# Fitting a minibinder to a mycobacterial thioesterase domain

The surface covered by the binder was a largely hydrophobic patch of helices, bordered by loops bearing aromatic and polar side chains. It belonged to a thioesterase domain-containing protein from Mycobacteriaceae. All structures and outcomes here were computed rather than measured, with each effect resting on how a structure prediction model scored the interface.

Target sequence: MTTTDQPRTSGDPVAAAMHASEVAEPKFGQYFLIHFLGLSIGYLDDEQACTVHLPFAQHLCNAGGGVHGGVLSTVLDISMGHACNRYLSAGSTIEMHMRFVRPVRSDVTATGRIIHPGRRIVALESRMHDDTGRLVATANGSWFRPDADN

Starting minibinder, 65 residues: MSRREQFKQDVRRLIRLYRRLYDDGGKMSEEEQKELFSQIESTLSKVLAMGLSSLLDEEDEDENH

In silico complex, binder last:
Amino acid sequence: MTTTDQPRTSGDPVAAAMHASEVAEPKFGQYFLIHFLGLSIGYLDDEQACTVHLPFAQHLCNAGGGVHGGVLSTVLDISMGHACNRYLSAGSTIEMHMRFVRPVRSDVTATGRIIHPGRRIVALESRMHDDTGRLVATANGSWFRPDADN
Amino acid sequence: MSRREQFKQDVRRLIRLYRRLYDDGGKMSEEEQKELFSQIESTLSKVLAMGLSSLLDEEDEDENH
């Protein structure tokens, strides 16, 4: 084990994308975006919540220096989808509404939570905070669960 | 072209754009920089959208081959 194996998202987007393409697996927690963005995923089982940490990277920023809204939207989506997968079952996003409260120029953490665990359609929300604990974005949305015979 | 092939094309394009930014960004005119950032943002958005959706679509088909 060594600290020299840090995620490649910390300043080399070409290496990050190539690494993600090589190691990605088609399953939760392991697919391309997890590796490409350097995401760290955790769970708060007492709250049925998923935390997703995004390290800051300049290559993910728009021309104004803040992290691109599409990246933030992706992290919010992942936090909700992973909460759905872990505490209910795998689902796919039907719709998501987001509000960006502050520019993001630091690491952020999104916390996705189940709001209503419907049989087919799950309502979720996520709140994203920066490294000082300030709210920077929120989301809510619906996930479709392809419910098999189980 | 399959969704998986399109995704791979978009990732390769993104890599080329980042390499151009790293190698040549400081030498570019203001117009070239704006165009490069626009292409990066567009391509990144496609990679993000397809990366979120690909978990469910292509795996079952590939498993049968």

On the binder's first helix, F7 and V11 lay against target F32, L14 against target F36, and I15, Y18 and R19 near target P13, V14 and A17. On its second helix, E41 met target H68, followed by a hydrophobic ridge of binder L44, V47, L48 and L52. The binder's trailing loop covered target P26 to F28.

## 1. L55R

The loop substitution L55R brought a large predicted gain. Leucine had rested against target P26, K27, F28 and Y31, whereas arginine kept only Y31. Elsewhere, binder F37 reached target N62 and A63 and binder L44 reached target H68, while binder V47 left target F32. A long, charged side chain may have suited this edge of the site and let the second helix settle differently. L55R became the running best.

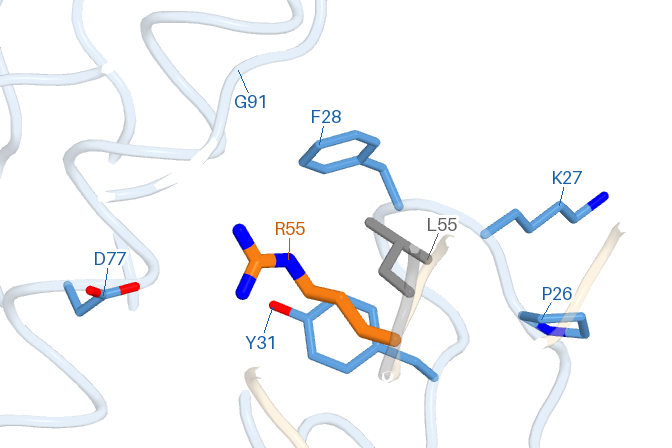
L55R near target F28, Y31, D77 and G91, with the old side chain gray, the new one orange and target residues blue. Dashes in these pictures mark polar contacts in a single prediction; the text goes by what most predictions agree on, which may be fewer bonds.

## 2. F37Y + L44T + L56Y

With F37Y + L44T + L56Y, the modelled interface deteriorated sharply. In the running best, binder F37 had touched target N62 and A63, L44 target H68 and V71, and L56 target K27 and F28. The variant could not be placed reliably. Shortening a leucine of the ridge to a polar threonine was a plausible cause, but the substitutions were not separated.

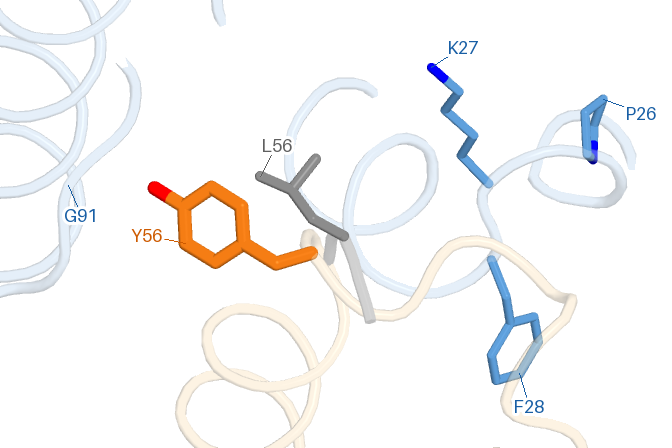
L56Y beside target P26, K27, F28 and G91.

## 3. L52I

L52I was far inferior by the score. Late in the second helix, leucine had nestled among target L33, T74, D77 and I78; with isoleucine, no dependable arrangement emerged. The two are equal in size, but isoleucine branches next to the backbone, so shape probably mattered here beyond hydrophobicity.

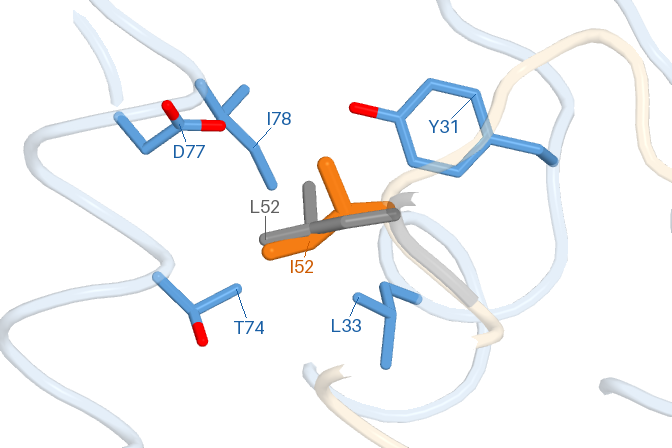
L52I among target L33, T74, D77 and I78.

## 4. L48K

L48K was predicted to destabilize the complex severely. Binder L48 had lain against target L37, G70, V71 and T74, and the variant's placement was uncertain. Burying a lysine requires stripping water from its charge, a cost this mostly nonpolar patch presumably could not repay.

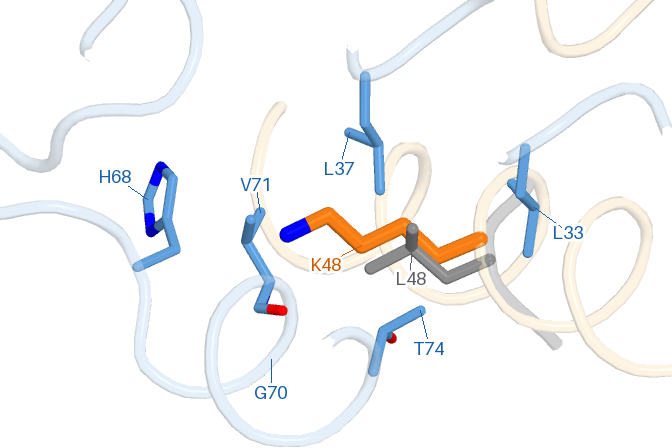
L48K overlaid on the earlier pose, near target L37, G70, V71 and T74.

## 5. L44N

L44N produced a large predicted loss. One helical turn before position 48, this leucine had contacted target H68 and V71. The variant had no well-defined binding mode. Asparagine is polar and a poor helix former, and either property could have disturbed the ridge.

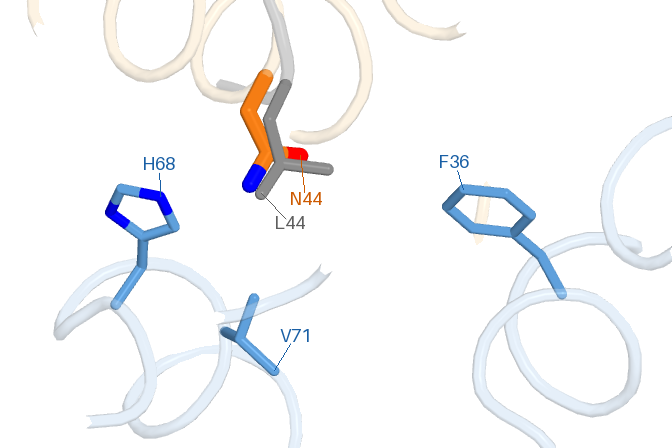
L44N superimposed on the earlier pose, beside target F36, H68 and V71.

## 6. L48Y

L48Y was expected to hurt greatly. The leucine's fit against target L37, G70, V71 and T74 gave way to an unresolved docking. Tyrosine was probably too bulky for that space. Together with L48K, this suggested a need for a nonpolar side chain of moderate size.

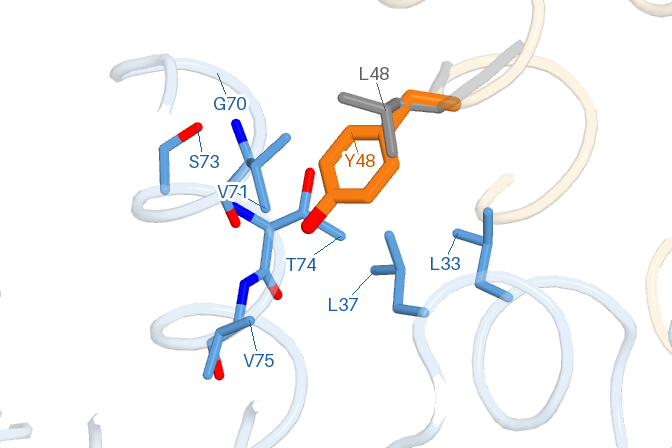
L48Y placed on the earlier pose, among target L33, L37, G70, V71 and T74.

## 7. G51W

After G51W, the modelled interface deteriorated drastically. This glycine of the second helix had only grazed target Y31 and L33, and the tryptophan variant found no convincing position. Sparse contact need not mean spare room: glycine may have allowed the helix to approach closely.

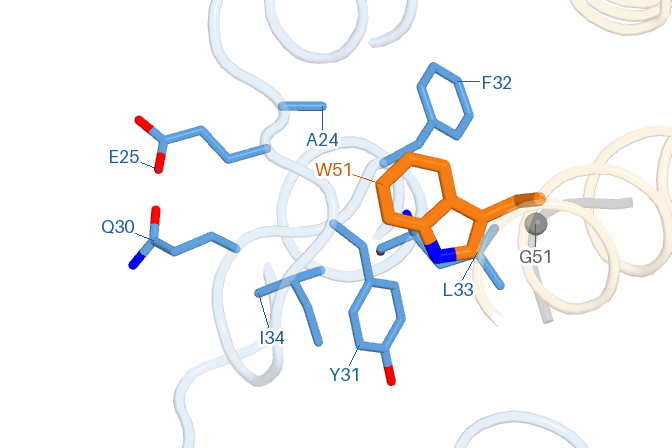
G51W overlaid on the earlier pose, near target Y31, F32 and L33.

## 8. Y18F

Y18F led to a steep predicted loss. On the first helix, tyrosine had leaned on target P13 and H59 and hydrogen-bonded to the H59 backbone. Phenylalanine lacks only the hydroxyl, yet the binder's placement became unreliable, suggesting that the bond helped to locate the helix.

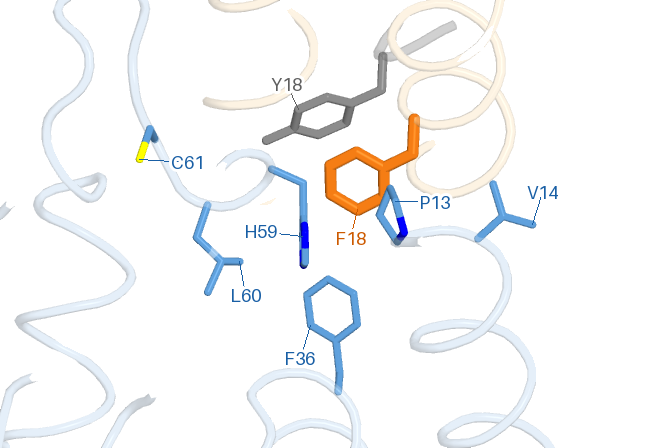
Y18F beside target P13, F36, H59 and L60.

## 9. F37H

F37H was superior by the score. Phenylalanine on the second helix had covered target N62 and A63, whereas histidine only brushed A63, and binder L44 lost its contact with target H68. The contacts did not explain the gain, although a smaller, polar ring may have suited this loop. F37H joined L55R in the running best.

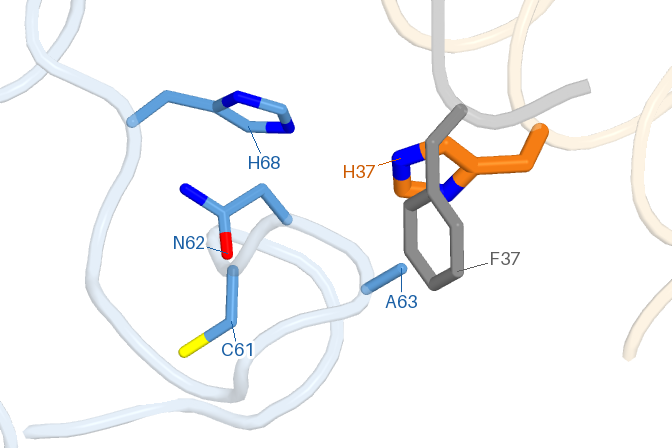
F37H near target C61, N62, A63 and H68.

## 10. V11Y + E41S + L56M

V11Y + E41S + L56M was predicted to destabilize the complex strongly. Binder Y11 kept valine's contact with target F32, added target S21 and hydrogen-bonded to the backbone of target A17. Binder S41 still touched target H68, but M56 lost leucine's hold on target F28.

The binder shifted, bringing its F7 to target F28 while pulling its L14 off target F36 and its L48 off target G70 and T74. The new contacts apparently did not compensate for the lost central packing, though no single substitution could be blamed.

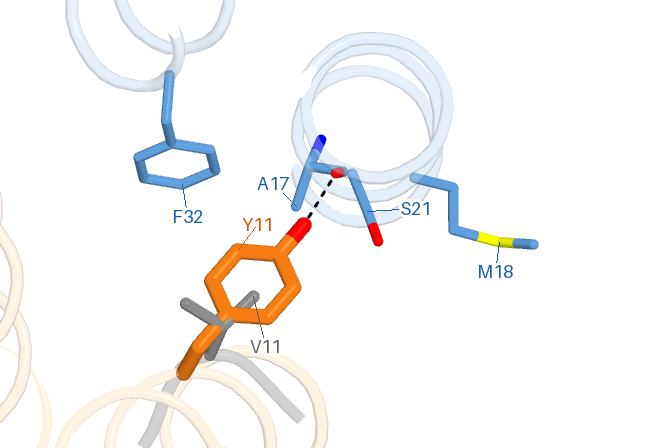
V11Y beside target A17, M18, S21 and F32.

## 11. Y18W + L52F + R55K

Y18W + L52F + R55K was inferior by the score. Binder W18 retained the bond to the target H59 backbone and traded target P13 for A17, F36 and L60. Of leucine's partners, binder F52 kept only target T74. Binder R55 had by now paired its contact on target Y31 with a salt bridge to target D77, and lysine maintained neither.

As the binder moved, its F7 met target F28, its V11 met target F36 and its K8 formed a salt bridge with target E25, while its L44 left F36. The losses around positions 52 and 55 may have outweighed these additions.

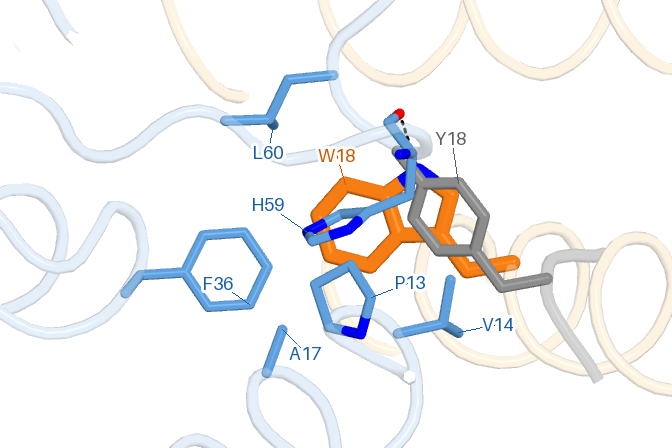
Y18W among target P13, A17, F36, H59 and L60.

## 12. Y18L

Y18L gave a large predicted loss. Leucine touched target F36, giving up target P13, H59 and the hydrogen bond. In the displaced binder, G51 made a backbone hydrogen bond with target Q30 and D57 met target K27, but L44, R55 and L56 left target F36, Y31 and F28, respectively. Position 18 thus seemed to influence the seating of the whole binder.

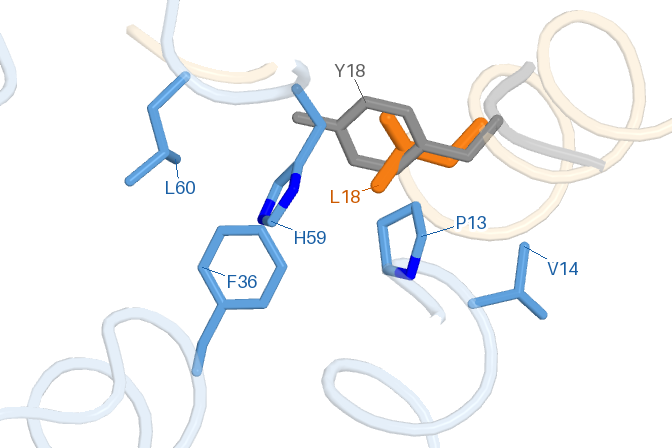
Y18L near target P13, F36 and H59.

## 13. Y18Q + E41Y + E58R

Y18Q + E41Y + E58R was expected to hurt badly. Binder Y18 had engaged target P13 and H59, E41 target H68, and loop residue E58 target P26. The variant's position was too uncertain to assign contacts. Removing Y18 fitted the earlier losses there, but the other substitutions could also have contributed.

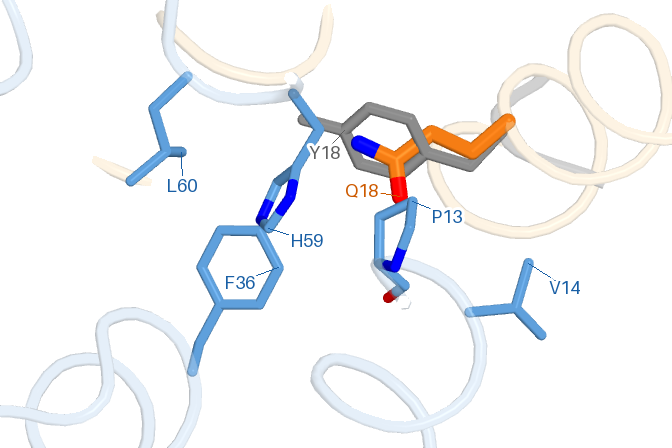
Y18Q superimposed on the earlier pose, beside target P13, F36 and H59.

## 14. H37N + G51Y + R55W

H37N + G51Y + R55W proved far inferior by the score. Binder H37 had lightly touched target A63, G51 had skimmed target Y31 and L33, and R55 had engaged target Y31 and D77. No trustworthy complex emerged. Crowding at position 51, as suspected for G51W, and removal of the charge facing D77 were both possible causes.

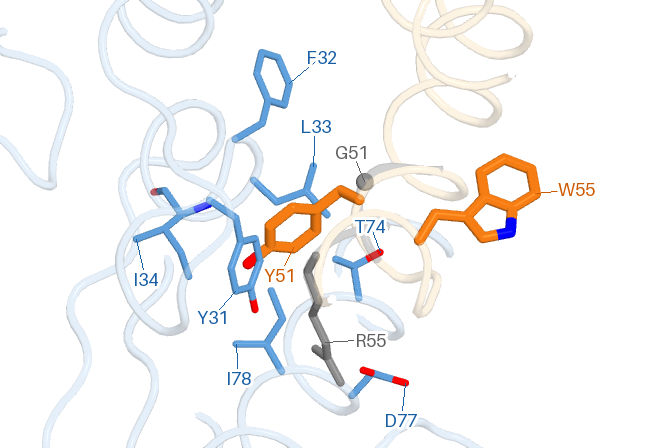
G51Y + R55W overlaid on the earlier pose, near target Y31, L33 and D77.

## 15. L44I

L44I made the modelled interface deteriorate steeply. Leucine had rested on target F36 in the running best, while isoleucine scarcely reached target V71. The binder shifted, and its R55 and L56 lost their packing against target Y31 and F28. As at position 52, branching beside the backbone seemed a poor fit.

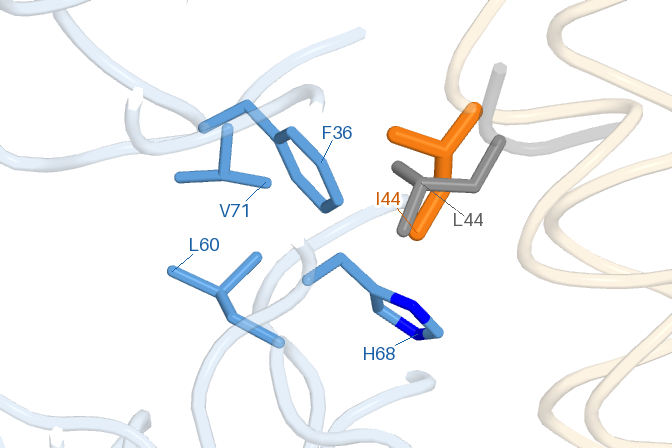
L44I among target F36, L60, H68 and V71.

## 16. E41M + S42D + S45D

E41M + S42D + S45D, all on the second helix, was predicted to stabilize the complex greatly. Methionine preserved glutamate's contact with target H68. Binder S45 had lacked a steady partner, but D45 lay against H68 and hydrogen-bonded to it. Position 42 made no lasting contact before or after, and binder H37 gained a hydrogen bond to the backbone of target C61.

Offering the target histidine both a nonpolar neighbour and a hydrogen-bond acceptor may have helped, although no substitution was tested alone. All three entered the running best.

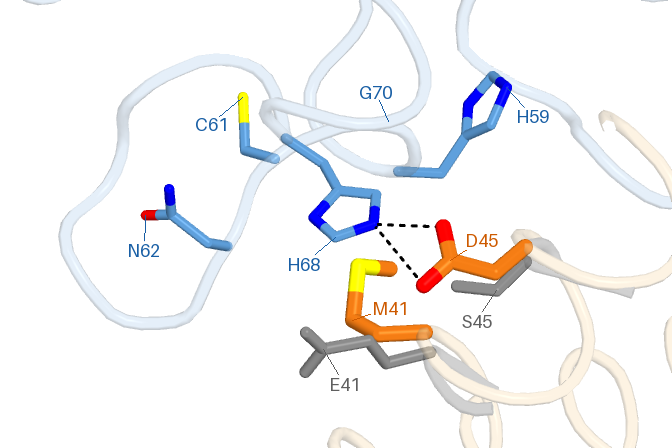
E41M + S45D near target C61, N62 and H68.

## 17. R19D

R19D resulted in a heavy predicted loss. Arginine on the first helix had lain against target V14, and the variant could not be docked with confidence. Aspartate probably lacked the reach for that contact, though its reversed charge or weaker helix preference might also have mattered.

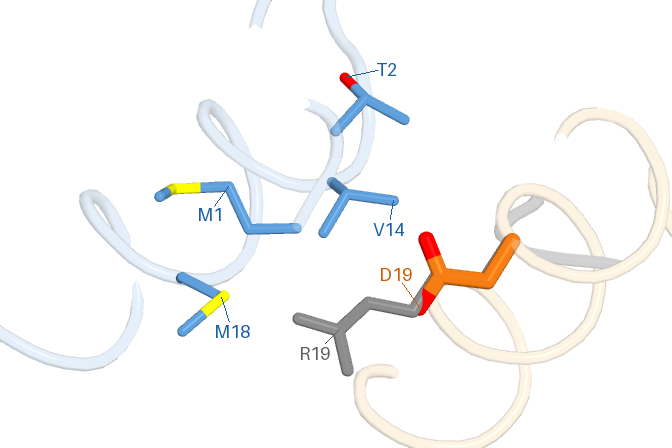
R19D placed on the earlier pose, near target V14 and M18.

## 18. Y18F

Y18F, repeated on the current running best, was expected to hurt. The ring stayed against target P13 and H59, but the hydrogen bond to the H59 backbone disappeared. The loss was less severe than in variant 8, perhaps because the intervening substitutions helped hold the binder in place.

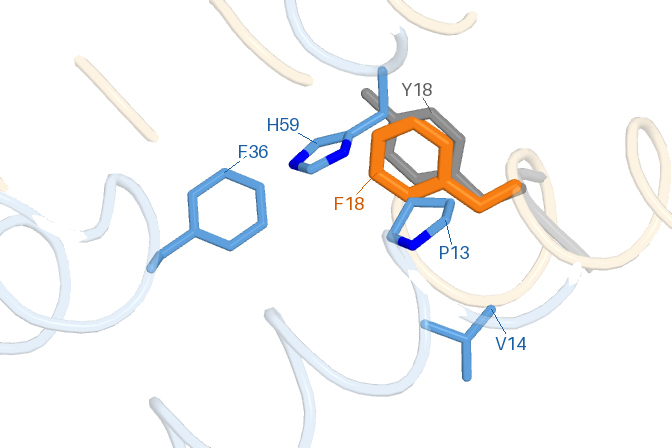
Y18F beside target P13, V14, F36 and H59.

## 19. L52M

L52M was predicted to destabilize the complex greatly. Methionine retained target L33, T74 and D77 but missed I78. Binder L48 also left target L37, and binder L56 left target K27 and F28. Alongside the isoleucine and phenylalanine variants, this suggested that leucine's forked tip fitted the pocket particularly well.

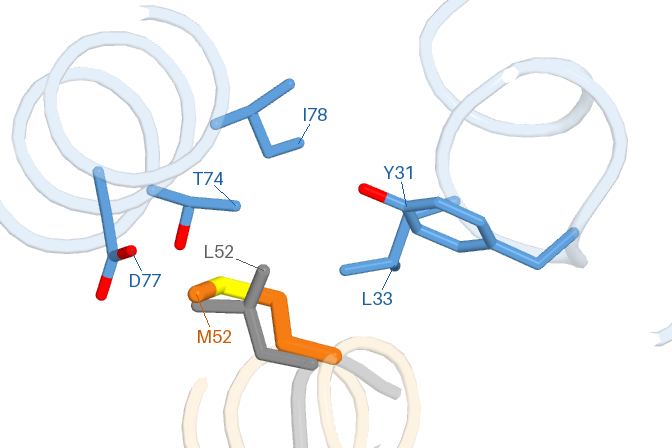
L52M among target L33, T74, D77 and I78.

## The overall best design

The best design was variant 16, carrying F37H + E41M + S42D + S45D + L55R. It was far superior to the start by the score, and its interface was predicted with confidence.

Final sequence: MSRREQFKQDVRRLIRLYRRLYDDGGKMSEEEQKELHSQIMDTLDKVLAMGLSSRLDEEDEDENH

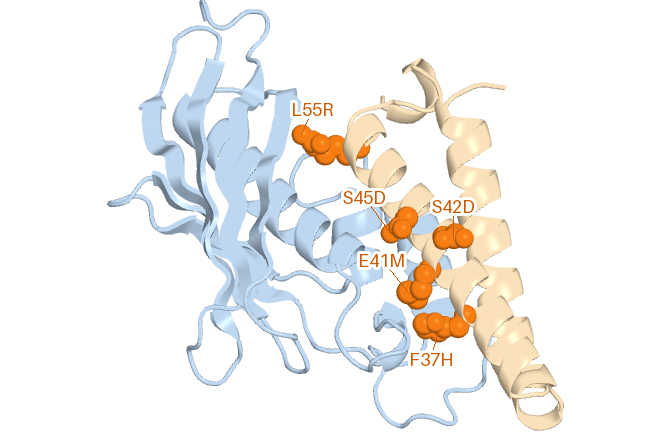
The whole final complex, with the target pale blue, the binder pale orange and side chains that differ from the start as orange spheres.

## What this target wanted from a binder

At the centre, the predictions favored leucines at binder positions 44, 48 and 52, facing the hydrophobic surface around target L33, F36, V71 and I78, with glycine at 51. On the first helix they favored Y18, whose ring packed while its hydroxyl reached the target H59 backbone, and arginine over aspartate at 19. Nonpolar binder F7, V11, L14, I15 and V47 completed the packing but were not varied singly.

Around the rim, the predictions favored several polar residues. Binder H37 bonded to the target C61 backbone, and R55 ultimately lay against target F28 and Y31 and bonded to the target G91 backbone. Binder M41 and D45, beside target H68, were favored as a set with D42.

The changes to avoid, by these predictions, were polar, charged or aromatic replacements in the leucine ridge, large rings at binder position 51, and removal of the hydrogen-bond donor at 18. Even isoleucine at 44 or 52 and methionine at 52 carried large predicted losses.